# Fitting a nanobody to a GntR-type helix-turn-helix domain

The chemical problem at this site was how to cover a patch of leucine, isoleucine, proline and phenylalanine while accommodating the charges of both signs around it. Burying nonpolar surface is generally favorable, but stripping water from a charged group is costly unless it gains a partner.

The target was the GntR-type helix-turn-helix domain of a putative transcriptional regulator of 2-aminoethylphosphonate degradation operons from Salmonella typhimurium, and the binder was a 124-residue nanobody. All structures and binding outcomes here were predicted, not measured.

Target sequence: IPQYLLIKAQLQARIQSGALKSGDKLPSERELCAIFNTTRITIRESLAQLESSGLIWRADRRGWFVTPE

Starting nanobody: QVQLQESGGGLVQPGGSLRLSCAASGFSLVFYPVSWVRQAPGEGREWVSGISAINDVTDYADSVKGRFTIARDNVKNTLYLLMDSLKSDDTAVYYCAKLVAGENGRDLDDVDSWGQGTQVTVSS

Modelled complex:
């Protein structure tokens, strides 16, 4: 299973459980690389999948946020 | 703005129990290693216990192992320290500490944010 899908699933589970709440800011891409011990390309792909699903959105130059309910 | 606020300290007799809480705001506890660190009067800061980002792997200083339990409630965004079998040597100010992402060590140089601390006093 590609690593980006595993990371996507972990982040999605945290949103669904309430551990990441509507409007919460995700760690930066650099921090996510350190958290998951992976590459920037892998993190970007995971985030793109979550964005495509409507679960997160990107505030220009401010980072990634959980979509408001 | 990252903010950590400890509570639950107090005066207890030896053998007693306390539960410390650390309410976090400005960041989600699930993504960062977080620790309890204590400072006895006239001493340096001593790492007590930590819990890893994501996977909730816990670790304890030998001096508290078996007596203290660290827990994280990601929904409430709160870190806990359950202290049992307290001894006079546990008297200290207890701090909640957020570590930089990707670190999980006992090295206090990895702390990027501290709480204000809560006093625990164990005396007969």
């Amino acid at each position: 299973i590609p690593q980006y899908l595993l990371i996507k699933a972990q982040l999605q589970a945290r949103i669904q459980s309430g551990a990441l709440k509507s409007g919460d800011k995700l760690p930066s891409e650099r921090e996510l690389c350190a958290i998951f011990n992976t590459t920037r390309i892998t993190i970007r792909e995971s985030l793109a999948q979550l964005e495509s699903s409507g679960l997160i959105w990107r505030a220009d130059r401010r980072g990634w946020f959980v979509t408001p309910e | 703005q990252v903010q950590l606020q400890e509570s639950g300290g107090g005066l207890v007799q030896p053998g007693g129990s306390l539960r410390l809480s650390c309410a976090a705001s400005g960041f989600s506890l699930v993504f960062y290693p977080v620790s309890w660190v204590r400072q006895a009067p006239g001493e340096g800061r001593e790492w007590v216990s930590g819990i890893s980002a994501i996977n909730d792997v816990t670790d304890y200083a030998d001096s508290v192992k078996g007596r203290f339990t660290i827990a994280r409630d990601n929904v409430k965004n709160t870190l806990y320290l359950l202290m049992d079998s307290l001894k006079s040597d546990d008297t200290a100010v207890y701090y909640c500490a957020k570590l930089v992402a990707g670190e999980n060590g006992r090295d206090l140089d990895d702390v990027d944010s501290w709480g204000q601390g809560t006093q625990v006093t164990v005396s007969s």

A script chose the edits, and each step was built on the best design so far, called the parent.

## The CDR1 and CDR2 contacts

Step 1 combined V30D in CDR1 with S52N in CDR2. Binder V30 had rested against target R14, while S52 had no lasting contact. The variant's predicted grip neither tightened nor loosened, so the parent stayed. D30 formed a salt bridge with R14, and binder F31 and I54 gained packing against that arginine, but the backbone hydrogen bond between I54 and R14 disappeared. The gains and the loss may have cancelled.

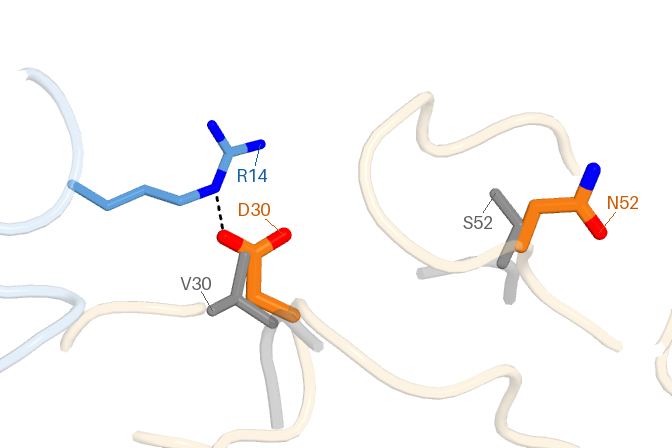
V30D and S52N near target R14, with old side chains gray, new ones orange and target residues blue. In every panel, a dashed line is a polar contact in that particular model; the text counts only contacts that most of the models share.

Step 2 paired F31Y with I54W. Binder F31 had nestled among target L11, L20, P27 and I35, and I54 had covered target I35 and F36 besides bonding to R14. The variant was expected to bind far less tightly than the parent. No reliable placement emerged. A hydroxyl in a nonpolar hollow or a bulky indole beside it could each have been responsible.

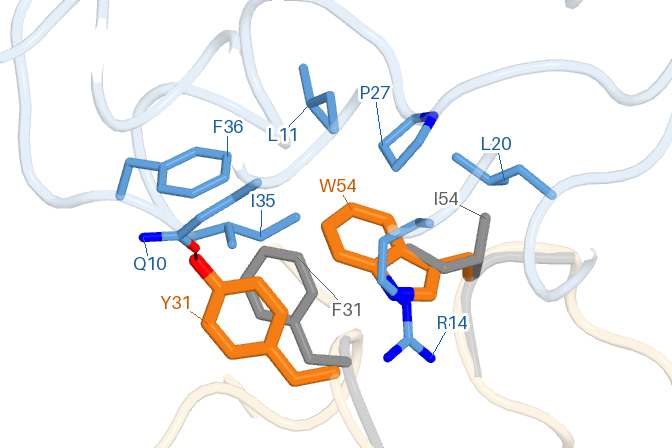
I54W and F31Y with target L11, R14, L20, I35 and F36, the old binder overlaid on the new pose.

Step 3 made Y32A in CDR1 and A101H in CDR3. Binder Y32 had packed against target E31 and hydrogen bonded to it, and A101 had touched target E31 and I35. With these edits, the design ranked far below the parent in predicted binding. Its docking was uncertain. Alanine could not reproduce the tyrosine's side-chain contacts, and histidine may have crowded the space alongside.

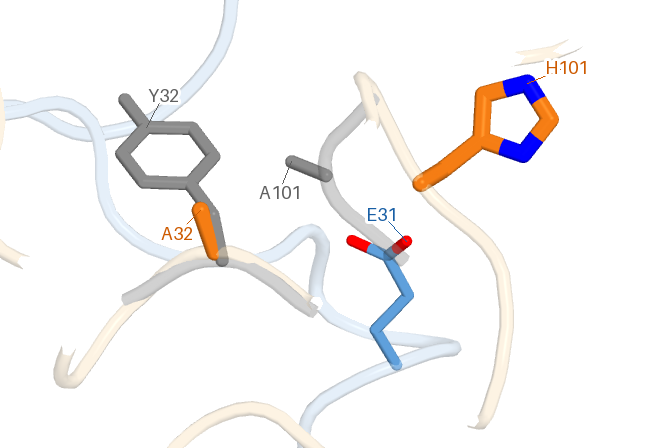
A101H and Y32A beside target E31, with the old binder laid onto the new pose.

Step 4 tried F31M and I54F, replacing the binder residues that shared the nonpolar patch around target I35. The modelled grip loosened greatly, and the complex had no trustworthy arrangement. Both replacements were hydrophobic, which suggested that shape mattered at one or both positions.

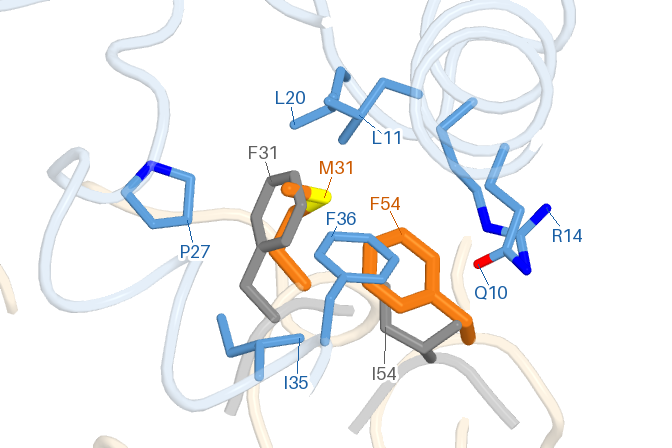
I54F and F31M among target L11, R14, L20, P27, I35 and F36.

## The rim of the site

Step 5 introduced S28N in CDR1 and G102L in CDR3. Binder S28 had only grazed target A19, L20 and D24, as G102 had target A34. The prediction was that this variant might well bind as tightly as the parent, and it was not kept. N28 hydrogen bonded to D24 and the A19 backbone and leaned on L20, while L102 packed against A34. However, binder Y32 lost its packing on target E31, and A101 came away from target E31 and I35. New rim contacts had apparently been traded for existing ones.

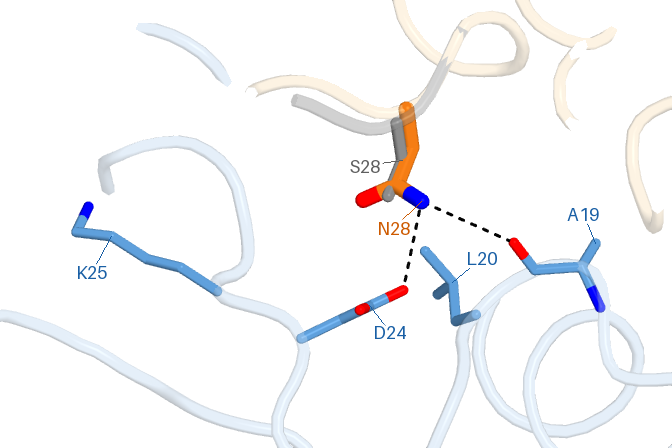
S28N beside target A19, L20, D24 and K25.

Step 6 put S28K at that lightly engaged rim position and I54E where isoleucine had covered target I35 and F36. The design was predicted to rank slightly below the parent as a binder. K28 made a salt bridge with target D24 and a hydrogen bond to the A19 backbone, but sat near the like charge of target K21. E54 bridged to target R14 and kept I35, giving up F36 and the backbone bond. Binder F31 also gained R14, while A101 lost target E31. Repulsion and lost packing may have outweighed the new ion pairs.

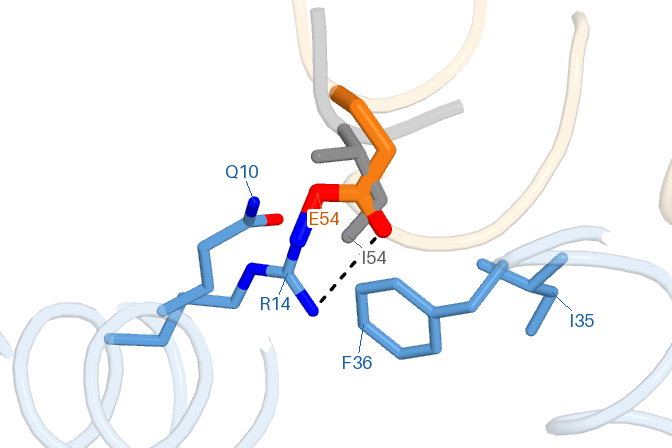
I54E with target Q10, R14, I35 and F36.

## Around the helix carrying target E31 and I35

Step 7 combined F31Y and Y32L, changing the binder ring in the nonpolar hollow and the ring bonded to target E31. The computed grip loosened sharply. With no dependable complex to inspect, the cause stayed open, although leucine had no hydroxyl to offer the glutamate and the new tyrosine may have buried one.

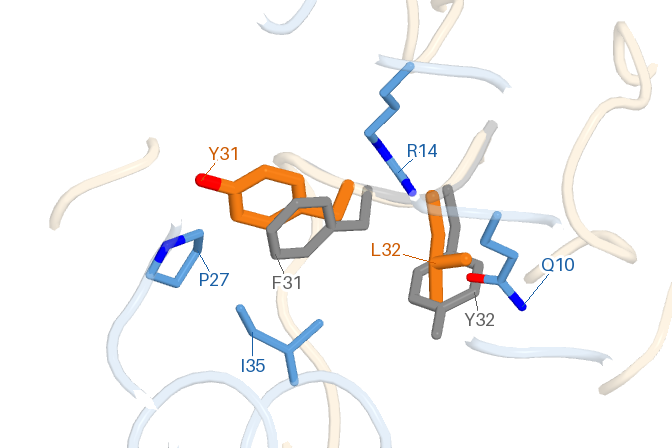
F31Y and Y32L with target Q10, R14, P27 and I35, the old binder superposed on the new pose.

Step 8 made Y32I and A101N, at binder positions that had both touched target E31. The variant was expected to bind much less tightly than the parent, and its position on the target was unresolved. As in step 3, losing the tyrosine and enlarging the alanine were both plausible causes.

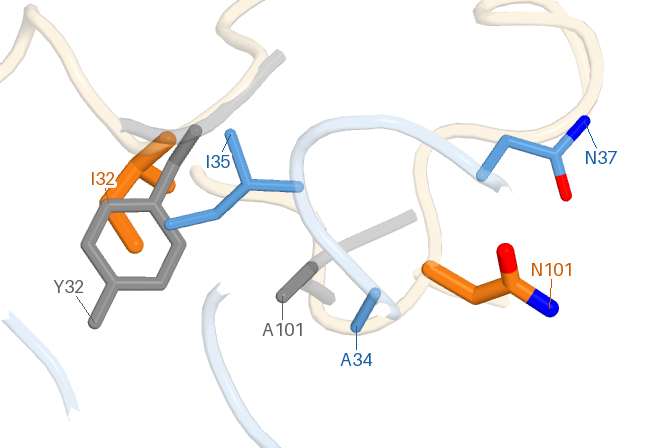
A101N and Y32I near target A34, I35 and N37, the old binder overlaid on the new pose.

Step 9 joined Y32I to I54W, replacing a partner of target E31 and a partner of target I35 and F36. This binder ranked far below the parent in the predictions. It found no convincing orientation, perhaps because it lacked the tyrosine's hydrogen bond, or because tryptophan was too large.

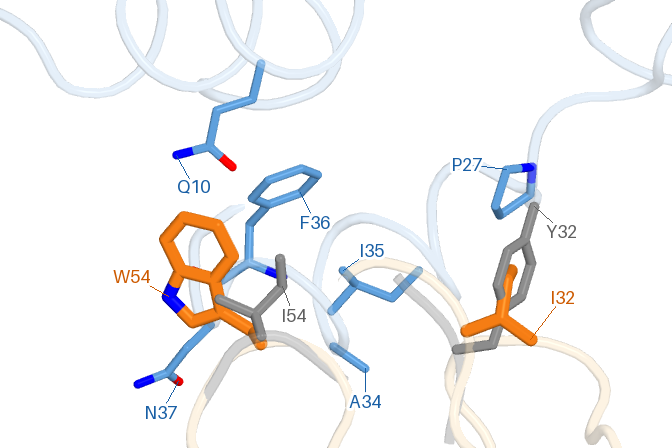
I54W and Y32I with target P27, A34, I35 and F36, the old binder laid onto the new pose.

Step 10 brought together S28W, I54L and A101E. The binder's serine had skimmed the loop around target A19, its isoleucine had covered target I35 and F36, and its alanine had met target E31 and I35. The predicted grip became far looser, with no reliable contacts to read. Glutamate might have been repelled by target E31, but the other edits could not be excluded.

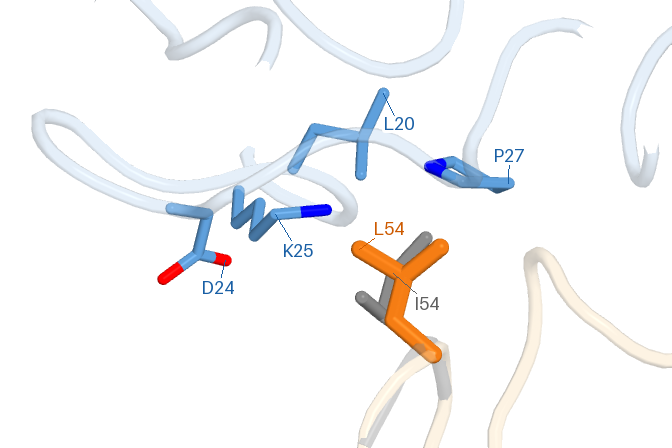
I54L with target L20, D24, K25 and P27, the old binder superposed on the new pose.

Step 11 paired V30D with I54L, where valine had touched target R14 and isoleucine had engaged R14, I35 and F36. The variant was predicted to bind more tightly than the parent, and it became the new parent. D30 kept the packing on R14 and added a salt bridge, and binder F31 also reached the arginine. L54 still covered I35 and F36, though without the backbone bond. Pairing the charge while preserving nonpolar cover was a likely explanation. Neither edit could take sole credit, since V30D had made the same bridge in step 1 with no net gain.

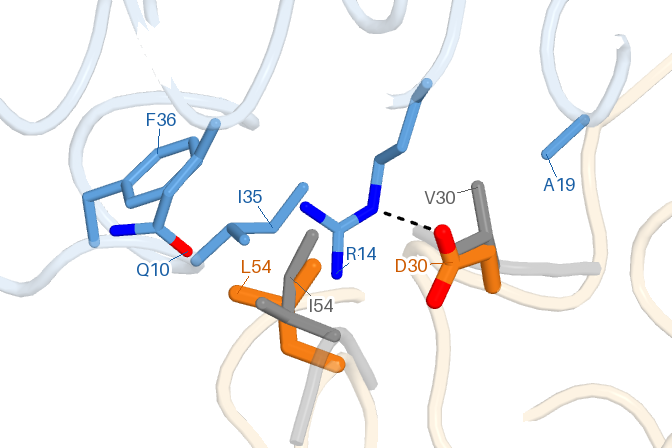
I54L and V30D with target Q10, R14, A19, I35 and F36.

## The loops at and behind the contact face

Step 12 added V34M in CDR1 and D107G in CDR3, at binder positions with no persistent target contact. The design ranked slightly above the parent in computed binding, and both edits were carried forward. Neither new residue engaged the target, so the contacts did not explain the gain.

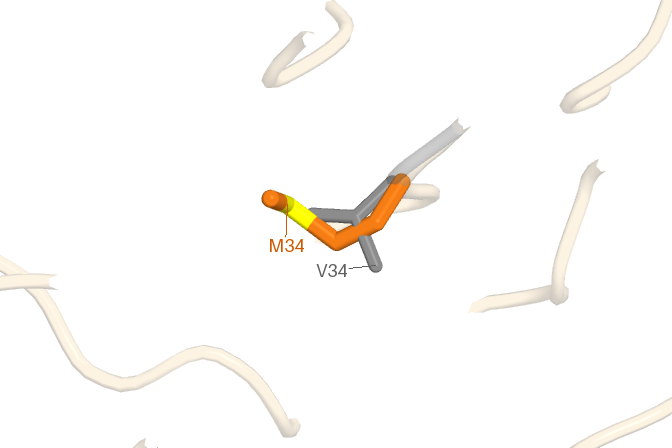
V34M in the binder, with no target residue close enough to draw.

Step 13 made F31L, A101F and G102I. Binder F31 had by now touched target R14 as well as the nonpolar hollow, A101 had met target E31 and I35, and G102 had brushed target A34. The modelled grip loosened greatly, and the nanobody shifted. L31 lay against target L20, D24 and L26, F101 covered target E31, A34 and I35, and I102 made no steady contact. Binder Y32 lost target E31 entirely, and L54 left target F36 while gaining L11. New hydrogen bonds to target D24 and Q10 did not compensate. Less bulk at binder position 31 and more in CDR3 may have tipped the binder off its seat.

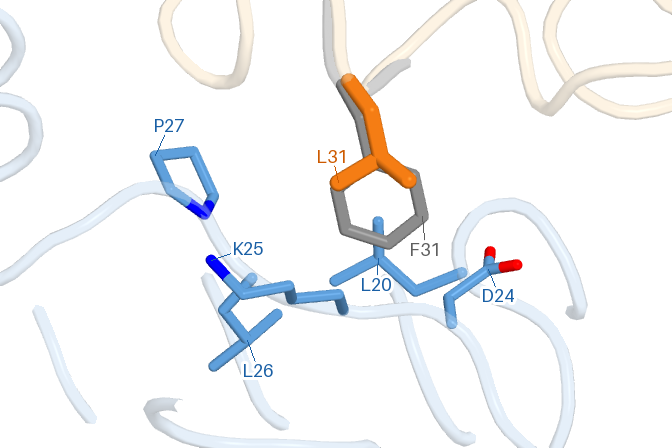
F31L with target L20, D24, K25, L26 and P27, the old binder overlaid on the new pose.

Step 14 introduced S52K and V57T in CDR2 and N104D in CDR3, none replacing a residue in steady contact with the target. The variant was expected to bind slightly more tightly than the parent and took its place. The new side chains also stayed off the target, leaving the improvement unexplained by contacts.

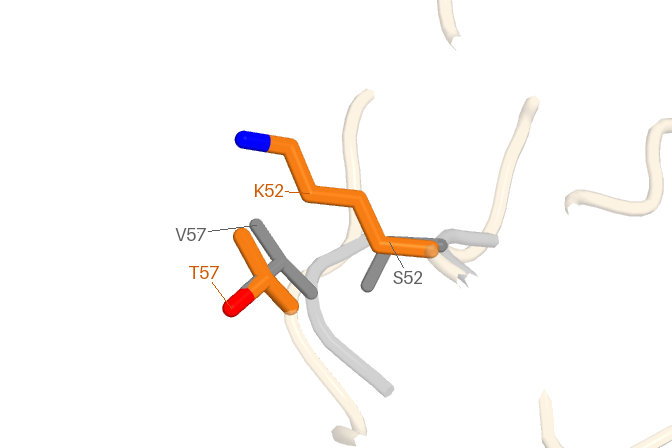
S52K and V57T in the binder, with no target residue within drawing range.

Step 15 made D56G in CDR2 with V100P and D109G in CDR3, again at positions lacking stable target contacts. The binder was predicted to rank slightly above the parent, and all three edits were kept. None created a contact, and the backbone bond between binder L54 and target R14, which had evidently returned in the parent, was lost. Glycine and proline alter the shapes a backbone can adopt, so an effect on the loops was possible, though unproven.

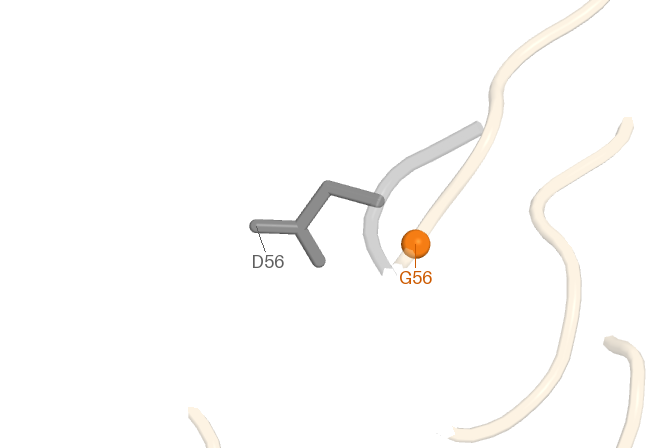
D56G in the binder, with no target residue near enough to show.

## Around target R14

Step 16 changed neighboring CDR1 residues with D30W, F31V and Y32N. These had supplied the salt bridge to target R14, the ring in the hollow and the hydrogen bond to target E31. The predicted grip slackened drastically, and no credible complex formed. Removing all those features together probably left too little to orient the loop.

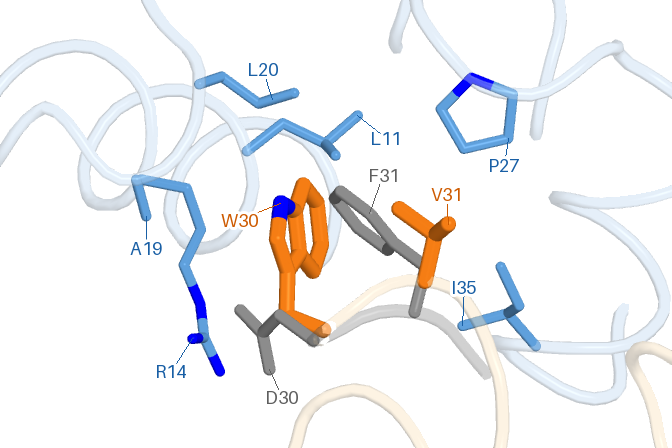
F31V and D30W with target L11, R14, A19, L20, P27 and I35.

Step 17 combined D30E, L54F and G102Y. Binder D30 had paired with target R14, L54 had covered target I35 and F36, and G102 had scarcely reached target A34. The variant was computed to bind far less tightly than the parent. E30 kept the salt bridge, F54 added target Q10 and R14 to the leucine's contacts, and Y102 found no steady partner. Binder F31 exchanged R14 for target L32 and F36, S28 bonded to the target A19 backbone, and A101 lost target I35. The larger ring at position 54 may have displaced F31, but the contacts did not readily explain so large a drop.

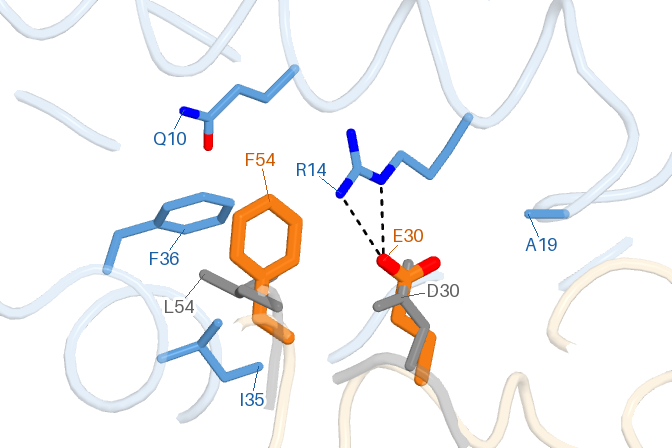
L54F and D30E with target Q10, R14, A19, I35 and F36.

Step 18 made D30R, A101W and G102T, replacing the binder's aspartate at target R14, its alanine against target E31 and I35, and its glycine near target A34. The design ranked far below the parent in predicted binding and could not be placed with confidence. Arginine facing arginine and tryptophan in an alanine's space were both plausible liabilities.

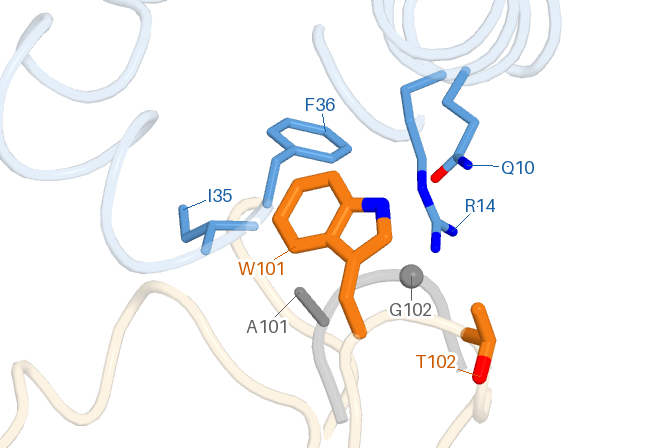
A101W and G102T with target Q10, R14, I35 and F36, the old binder laid onto the new pose.

## The whole interface

The best design came from step 15 and carried V30D, V34M, S52K, I54L, D56G, V57T, V100P, N104D, D107G and D109G. It ranked far above the start in predicted binding, with a confidently modelled interface.

Final nanobody: QVQLQESGGGLVQPGGSLRLSCAASGFSLDFYPMSWVRQAPGEGREWVSGIKALNGTTDYADSVKGRFTIARDNVKNTLYLLMDSLKSDDTAVYYCAKLPAGEDGRGLGDVDSWGQGTQVTVSS

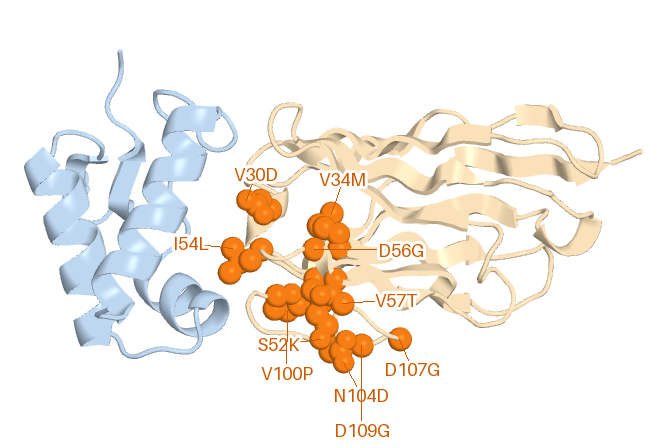
The final complex, with the target pale blue, the binder pale orange and side chains that differ from the start as orange spheres.

The predictions favored a closely fitted nonpolar center with partners for the charges beside it. On the binder, that meant phenylalanine at 31 against target L11, R14, L20, P27 and I35, and a medium aliphatic residue such as leucine at 54 over target I35 and F36. Aspartate at 30 paired with target R14, tyrosine at 32 hydrogen bonded to target E31, and a small alanine at 101 fitted against target E31 and I35. Framework V75, never edited, kept a backbone hydrogen bond to target K21. Further slight gains came from loop edits away from the contact face.

The predictions disfavored every variant that replaced binder F31 or Y32, enlarged A101 or put an aromatic ring at 54, although those edits always came with others. They also gave no reward for extra rim contacts or salt bridges when existing packing on target E31, I35 or F36 was given up.